Exposed strand backbone, greasy side chains and charged groups lie close together on this site. A binder has to cover the nonpolar patches while giving each polar group something in exchange for the water it loses. The target is an AbrB/MazE/SpoVT family DNA-binding domain-containing protein from Bacillaceae, and the design is a 70-residue minibinder.

Target sequence: MIFYKKISKTGQINLPKEICTELNLIDGEYLFIYKHQNSIVIEKQHENVTFNQCIFRNGKVSIPVELRKLTDITQNTLLEVQNKKSNEKIIITPVKDKLLS

Starting binder: SETERRAKAILKIIKKMKDKKDKSSFERILKKFLERKGVDLSLYESLKDGDDFTDKDLLIVLKRIVKAAQ

Backbone model:
């Protein structure tokens, strides 16, 4: 299931409620967040516990500035948000403006 | 293309509904309209959640919805 979102001026993104419920996200918990290829990945657990983390609060997470710069995400960027059910990851991918006809 | 033509037609209708209705009526009518066109209702959440989508953003999303609904 795929959702579309934009970040706020402060770099926050509302995670879709269906994804939050599916992953059983708890208000106030820390999630791992990192870049993979051209996407941002958010997950509850990661093998390397020294990876950066973000806090899940009020349905939102803040995407760190360094990750936004690496992926060229601004408040005008359309983002595709998808969960990977089998490995409990949230994948946030900037949408290319051109769809091939 | 057929996908783009259908997406533009849907966008035009959505914009007319948005201009003429308050927010709660708009959301209800949009949901019913998408159901009638066979568009996946799971994507309805993306359209209603108050994100500032431009017409260009909406067209991109609608093209993907139309493609998926084939």
């Amino acid at each position: 299931m795929i959702f579309y979102k934009k970040i706020s001026k402060t770099g926050q993104i509302n995670l879709p409620k269906e994804i939050c419920t599916e992953l059983n996200l708890i208000d106030g918990e820390y999630l791992f967040i990192y870049k993979h290829q051209n996407s941002i990945v958010i997950e509850k657990q990661h093998e390397n516990v020294t990876f950066n983390q973000c806090i899940f609060r009020n349905g939102k997470v803040s995407i760190p500035v360094e990750l936004r710069k690496l992926t060229d995400i601004t408040q005008n960027t359309l983002l595709e948000v998808q969960n990977k059910k089998s490995n409990e990851k949230i994948i946030i991918t900037p949408v290319k403006d051109k769809l091939l006809s | 293309s057929e996908t783009e033509r259908r997406a533009k037609a849907i966008l035009k209708i959505i914009k007319k509904m948005k201009d003429k209705k308050d927010k709660s009526s708009f959301e209800r009518i949009l949901k019913k309209f998408l159901e009638r066109k066979g568009v996946d209702l799971s994507l309805y959440e993306s359209l209603k959640d108050g994100d500032d989508f431009t017409d260009k953003d909406l067209l991109i999303v609608l093209k993907r919805i139309v493609k998926a609904a084939q």

All structures and binding outcomes here are computer predictions, not measurements. Each trial mutates the incumbent, the best binder so far, and is judged against it.

## Trial 1

What does D52Y+D57I+V61M do to the starting binder? Loop residue D52 hydrogen-bonds through its backbone to target K6. On helix 4, D57 forms a salt bridge with K6 and touches target L78, while V61 rests against target Y4 and L78.

Result: The modelled interface deteriorates sharply, with no reliable placement of the binder. Removing acids near K6 is a plausible cause, though the mutations cannot be separated.

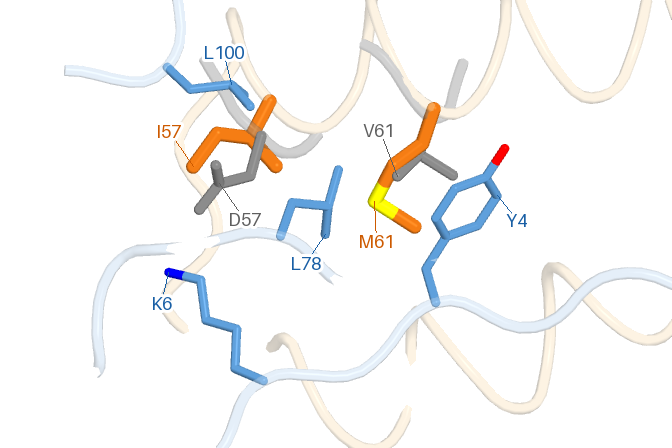
D57I and V61M near target Y4, K6, L78 and L100, with old side chains gray, new ones orange and target residues blue. Throughout, dashed lines are the polar contacts of just the one model drawn; the description keeps to bonds found in a majority of the models.

## Trial 2

How does D40G+D57E fare? D40, on helix 3, has no lasting target contact, and D57 meets target K6 and L78.

Result: The modelled interface improves, making this the incumbent. E57 keeps the salt bridge and L78 contact and also reaches target L100, presumably thanks to its extra methylene. Binder L41 gains target M1, and binder E45 gains hydrogen bonds to target K5 and K17. G40 makes no steady contact but may contribute indirectly.

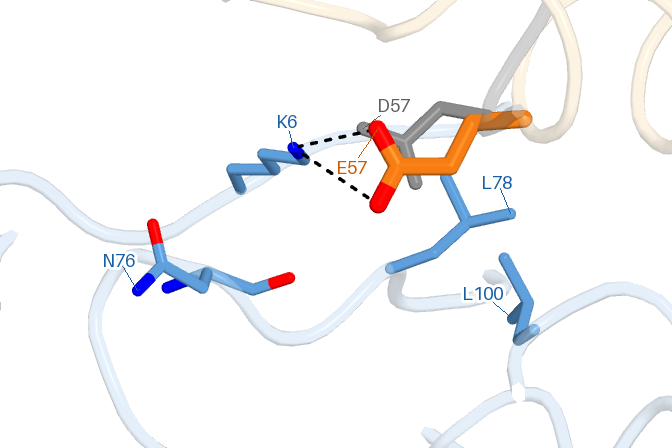
D57E beside target K6, N76, L78 and L100.

## Trial 3

What follows from L41I+F53V+I60G? L41, on helix 3, touches target M1 and E18. Loop residue F53 lies across target Y4, K5, K6 and L78, and I60, on helix 4, meets target D97, L99 and L100.

Result: A large deterioration leaves the modelled interface undefined. Shrinking F53 and I60 probably removes too much nonpolar surface, and glycine may also weaken the helix.

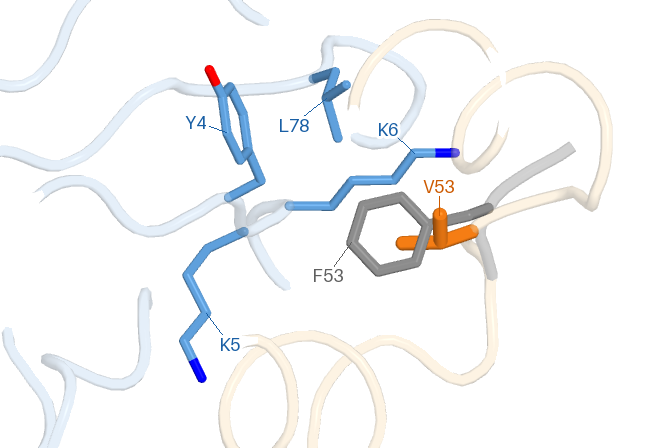
F53V beside target Y4, K5, K6 and L78.

## Trial 4

What is the effect of S46T+L59Q? S46, on helix 3, lies against target Y4 and hydrogen-bonds to its backbone. L59, on helix 4, has no regular target partner.

Result: The modelled interface improves, and both mutations enter the incumbent. T46 retains a hydroxyl and the same contacts, while Q59 stays off the interface. Binder R64 gains a salt bridge to target D97, and binder D51 loses a hydrogen bond to target K6. These shifts do not reveal which mutation helps.

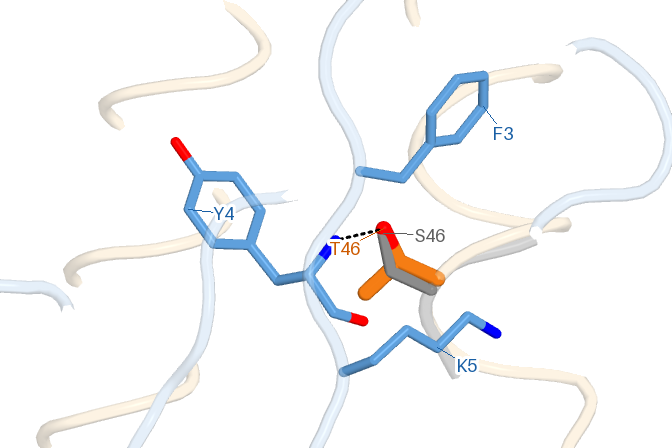
S46T beside target F3, Y4 and K5.

## Trial 5

Where does S42T+D49F lead? S42, on helix 3, hydrogen-bonds to the backbone of target I2 and touches F3. Loop residue D49 forms a salt bridge with target K5 and contacts N14.

Result: The modelled interface deteriorates greatly. T42 touches I2 without the hydrogen bond, and F49 only grazes K5. Binder E45 loses its hydrogen bonds and sits near the like-charged target E18. The lost polar pairings probably account for the decline.

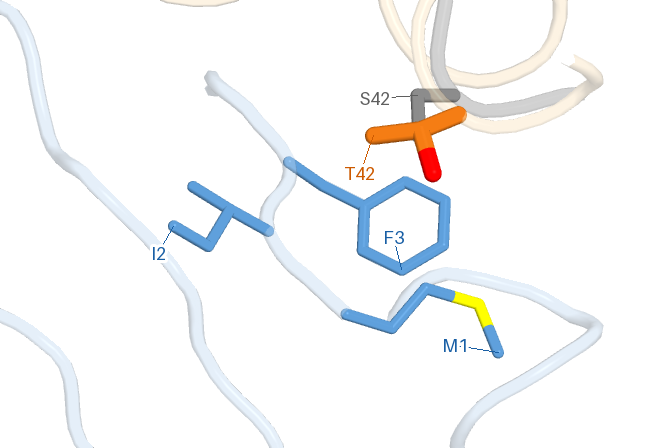
S42T beside target M1, I2 and F3.

## Trial 6

What happens with S42D+E57D? S42 engages target I2 and F3, while E57 pairs with target K6 and lies against L78 and L100.

Result: The modelled interface again deteriorates heavily. D42 keeps F3 but loses the bond to I2, and D57 keeps the salt bridge but neither leucine. Helix 4 gains other leucine contacts, apparently too little to compensate.

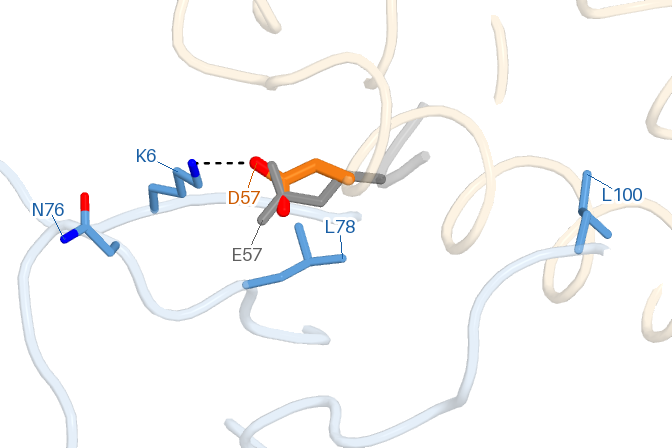
E57D beside target K6, N76, L78 and L100.

## Trial 7

How does D51L+R64M+A68E compare? Loop residue D51 touches target K6. On helix 4, R64 lies against target Y4 and forms salt bridges with E80 and D97, while A68 brushes target I2.

Result: The deterioration is severe, and no dependable interface is modelled. Methionine cannot replace arginine's salt bridges, a likely cost, but the other mutations may matter too.

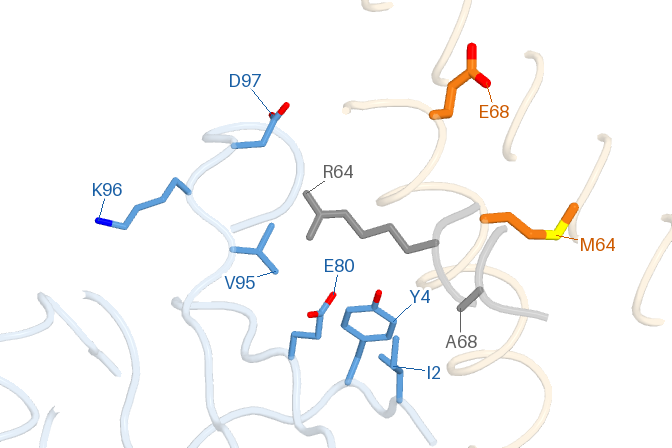
R64M and A68E near target I2, Y4, E80, V95, K96 and D97.

## Trial 8

What does S42G+E57D bring? The S42 hydroxyl is positioned by the backbone of target I2, and E57 spans target K6, L78 and L100.

Result: The modelled interface deteriorates by a wide margin. G42 only skims target M1, I2 and F3, and D57 again keeps just its salt bridge. This suggests that both the serine's hydrogen bond and the glutamate's reach are useful, although neither is tested alone.

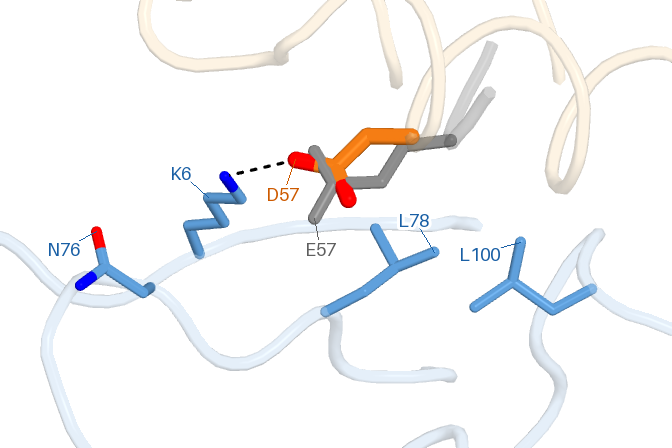
E57D among target K6, N76, L78 and L100.

## Trial 9

What comes of F53Y+V61L? F53 contacts target Y4, K6 and L78, and V61 contacts target Y4 and L78.

Result: The modelled interface holds about level, so the incumbent stays. Y53 hydrogen-bonds to the Y4 backbone and keeps K6 and L78, while L61 keeps Y4 but loses L78. Preserving an aromatic ring and a hydrophobic neighbour probably explains the tolerance.

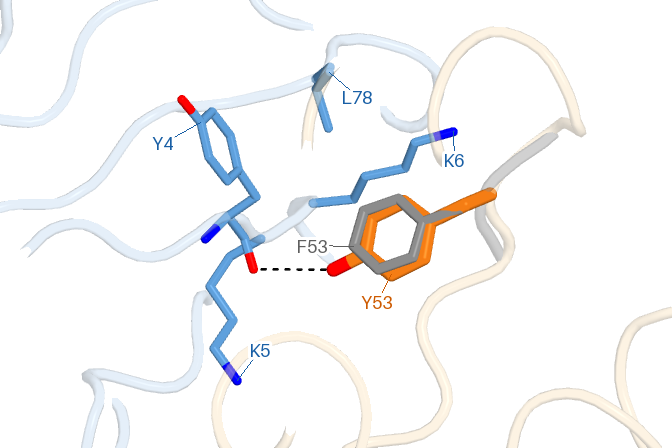
F53Y beside target Y4, K5, K6 and L78.

## Trial 10

How does the binder respond to T46S+E57Q+R64L? T46 bonds to the backbone of target Y4. E57 pairs with target K6, and R64 with target E80 and D97.

Result: The modelled interface deteriorates drastically, leaving the binding position uncertain. Serine has already made the Y4 bond in earlier designs, so suspicion falls on the neutralized charges at 57 and 64.

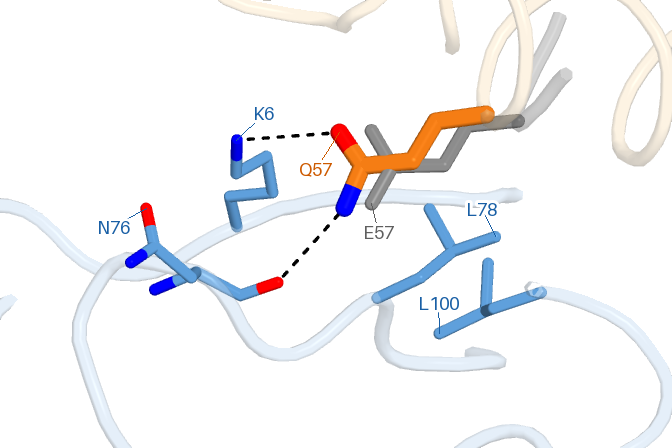
E57Q beside target K6, N76, L78 and L100.

## Trial 11

What about D51F+F53Y+E57R? D51, F53 and E57 all contact target K6, with E57 supplying a salt bridge.

Result: No credible arrangement emerges, a major deterioration of the modelled interface. Tyrosine was tolerated in trial 9, so the likelier problem is stripping acids from around K6 and placing a positive arginine beside it.

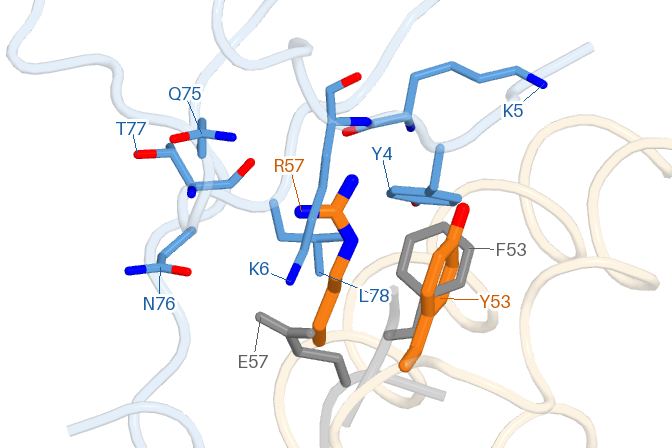
F53Y and E57R laid onto the incumbent's pose, near target Y4, K5, K6, Q75, N76, T77 and L78.

## Trial 12

How does E45Q+F53Y+I60A turn out? E45, on helix 3, touches target F3 and K17, bonding to K5 through its own backbone and to the backbone of K17. F53 meets target Y4, K6 and L78, and I60 meets target D97, L99 and L100.

Result: The modelled interface deteriorates steeply and has no trustworthy geometry. Alanine probably covers the leucines poorly, and losing the charge at 45 may add to the cost.

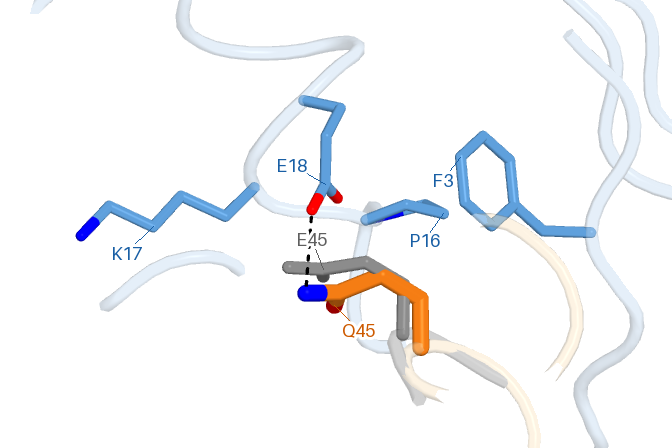
E45Q beside target F3, P16, K17 and E18.

## Trial 13

What changes with K48L+F53L+I65L? K48, on helix 3, grazes target K17. F53 sits against target Y4, K6 and L78, and I65, on helix 4, touches Y4.

Result: A large deterioration of the modelled interface follows. L48 has no persistent contact, and L65 keeps Y4. L53 loses Y4 and scarcely reaches K6 and L78, suggesting that leucine cannot fill the space a flat ring occupies.

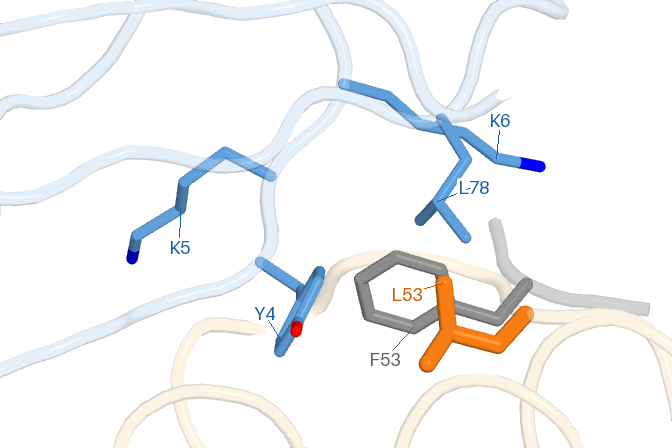
F53L beside target Y4, K5, K6 and L78.

## Trial 14

What does S42R+E45K+A68S produce? S42 bonds to the backbone of target I2, E45 bonds to target K5 and K17, and A68 lightly contacts I2.

Result: The modelled interface deteriorates substantially. K45 forms a salt bridge with target E18, but the hydrogen bonds at 42 and 45 disappear, as does binder T46's bond to target Y4. R42 only brushes I2, and S68 loses steady contact. The new charge pair apparently cannot repay loosening helix 3 from the strand.

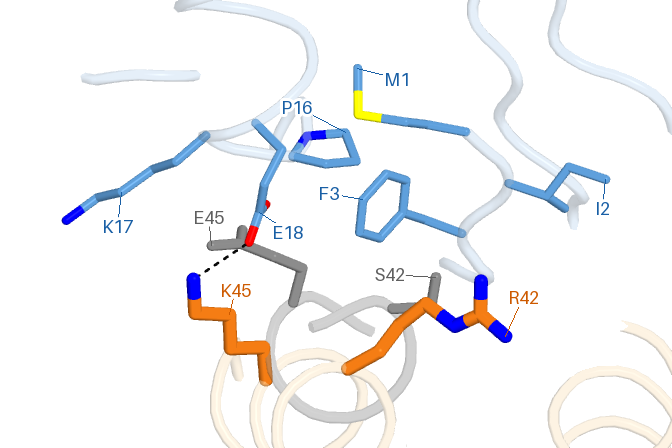
E45K and S42R near target M1, I2, F3, P16, K17 and E18.

## Trial 15

How does D22L+T46S+K67R fare? D22, on helix 2, and K67, on helix 4, have no lasting target contacts. T46 touches target Y4 and bonds to its backbone.

Result: The modelled interface improves greatly, and this becomes the incumbent. The restored S46 keeps both Y4 interactions, while L22 and R67 stay off the interface. Binder D51 regains its hydrogen bond to the backbone of target K6, and binder E45 loses its packing against target K17. Such small shifts do not explain so large a gain.

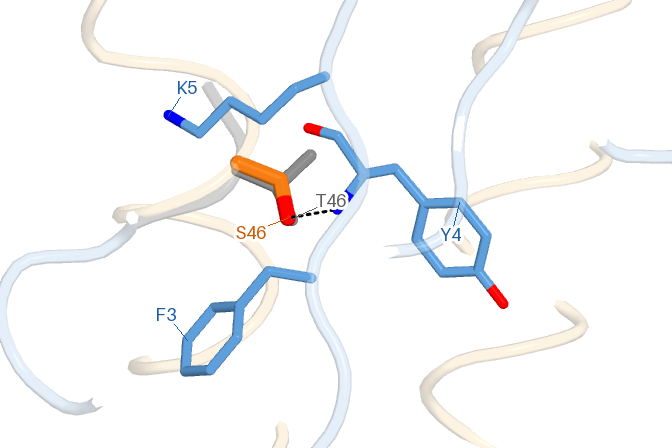
T46S beside target F3, Y4 and K5.

## Trial 16

What follows from L41P+D51E+E57H? L41 touches target M1 and E18, D51 bonds to the backbone of target K6, and E57 pairs with the K6 charge while touching L78 and L100.

Result: The modelled interface deteriorates severely, with no clear docking position. Proline may distort helix 3, histidine lacks the negative charge, and the longer E51 may miss the backbone.

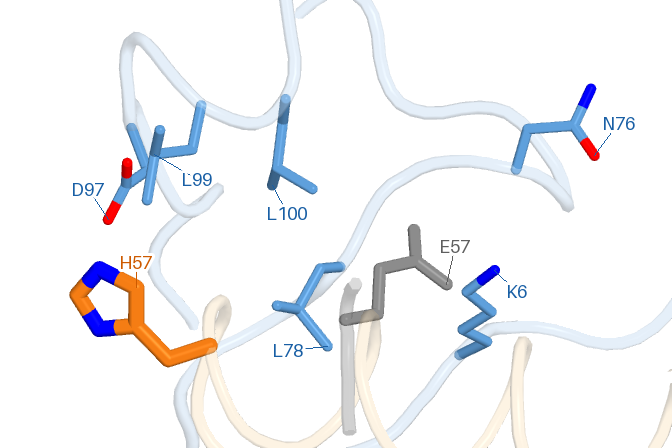
E57H laid onto the incumbent's pose, near target K6, N76, L78, D97, L99 and L100.

## Trial 17

What is the effect of F53V+I60E? F53 covers target Y4, K5, K6 and L78, and I60 lies against target D97, L99 and L100.

Result: The binder finds no reliable placement, and the modelled interface deteriorates sharply. Valine offers less surface than the ring, while glutamate would put a charge against leucines and the acidic D97. Either could be responsible.

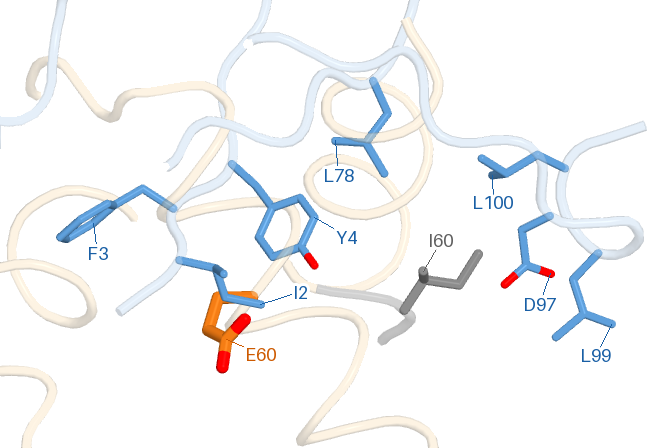
I60E laid onto the incumbent's pose, near target I2, F3, Y4, L78, D97, L99 and L100.

## The best design

The trial 15 design is best overall, with a confidently predicted interface far better than the starting one. It carries D22L+D40G+D57E+L59Q+K67R, of which only E57 steadily contacts the target.

Final binder: SETERRAKAILKIIKKMKDKKLKSSFERILKKFLERKGVGLSLYESLKDGDDFTDKELQIVLKRIVRAAQ

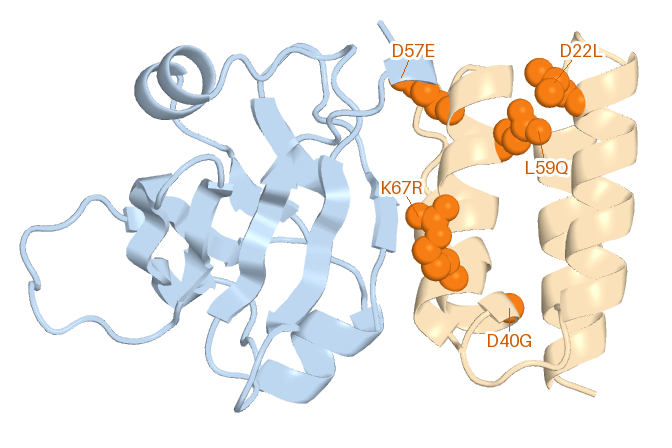
The final complex, with the target pale blue, the binder pale orange and side chains that differ from the start as orange spheres.

## What this target wants

The predictions favor small hydroxyl side chains along the target's first strand: serine at binder position 42 for the I2 backbone, and serine or threonine at 46 for the Y4 backbone. They favor acids at 45, 49, 51 and 52 near target K5, K6 and K17, glutamate at 57 to reach both K6 and the neighbouring leucines, and arginine at 64 for target E80 and D97.

Nonpolar coverage in the models comes from an aromatic ring at binder position 53, isoleucine at 60 against target L99 and L100, aliphatic residues at 61 and 65 against target Y4, and leucine at 41 against target M1.

Because every trial combines mutations, individual preferences remain inferences. The predictions argue against replacing S42, shrinking the side chains at 53 or 60, shortening E57, and removing or reversing the charges at 45, 49, 57 and 64.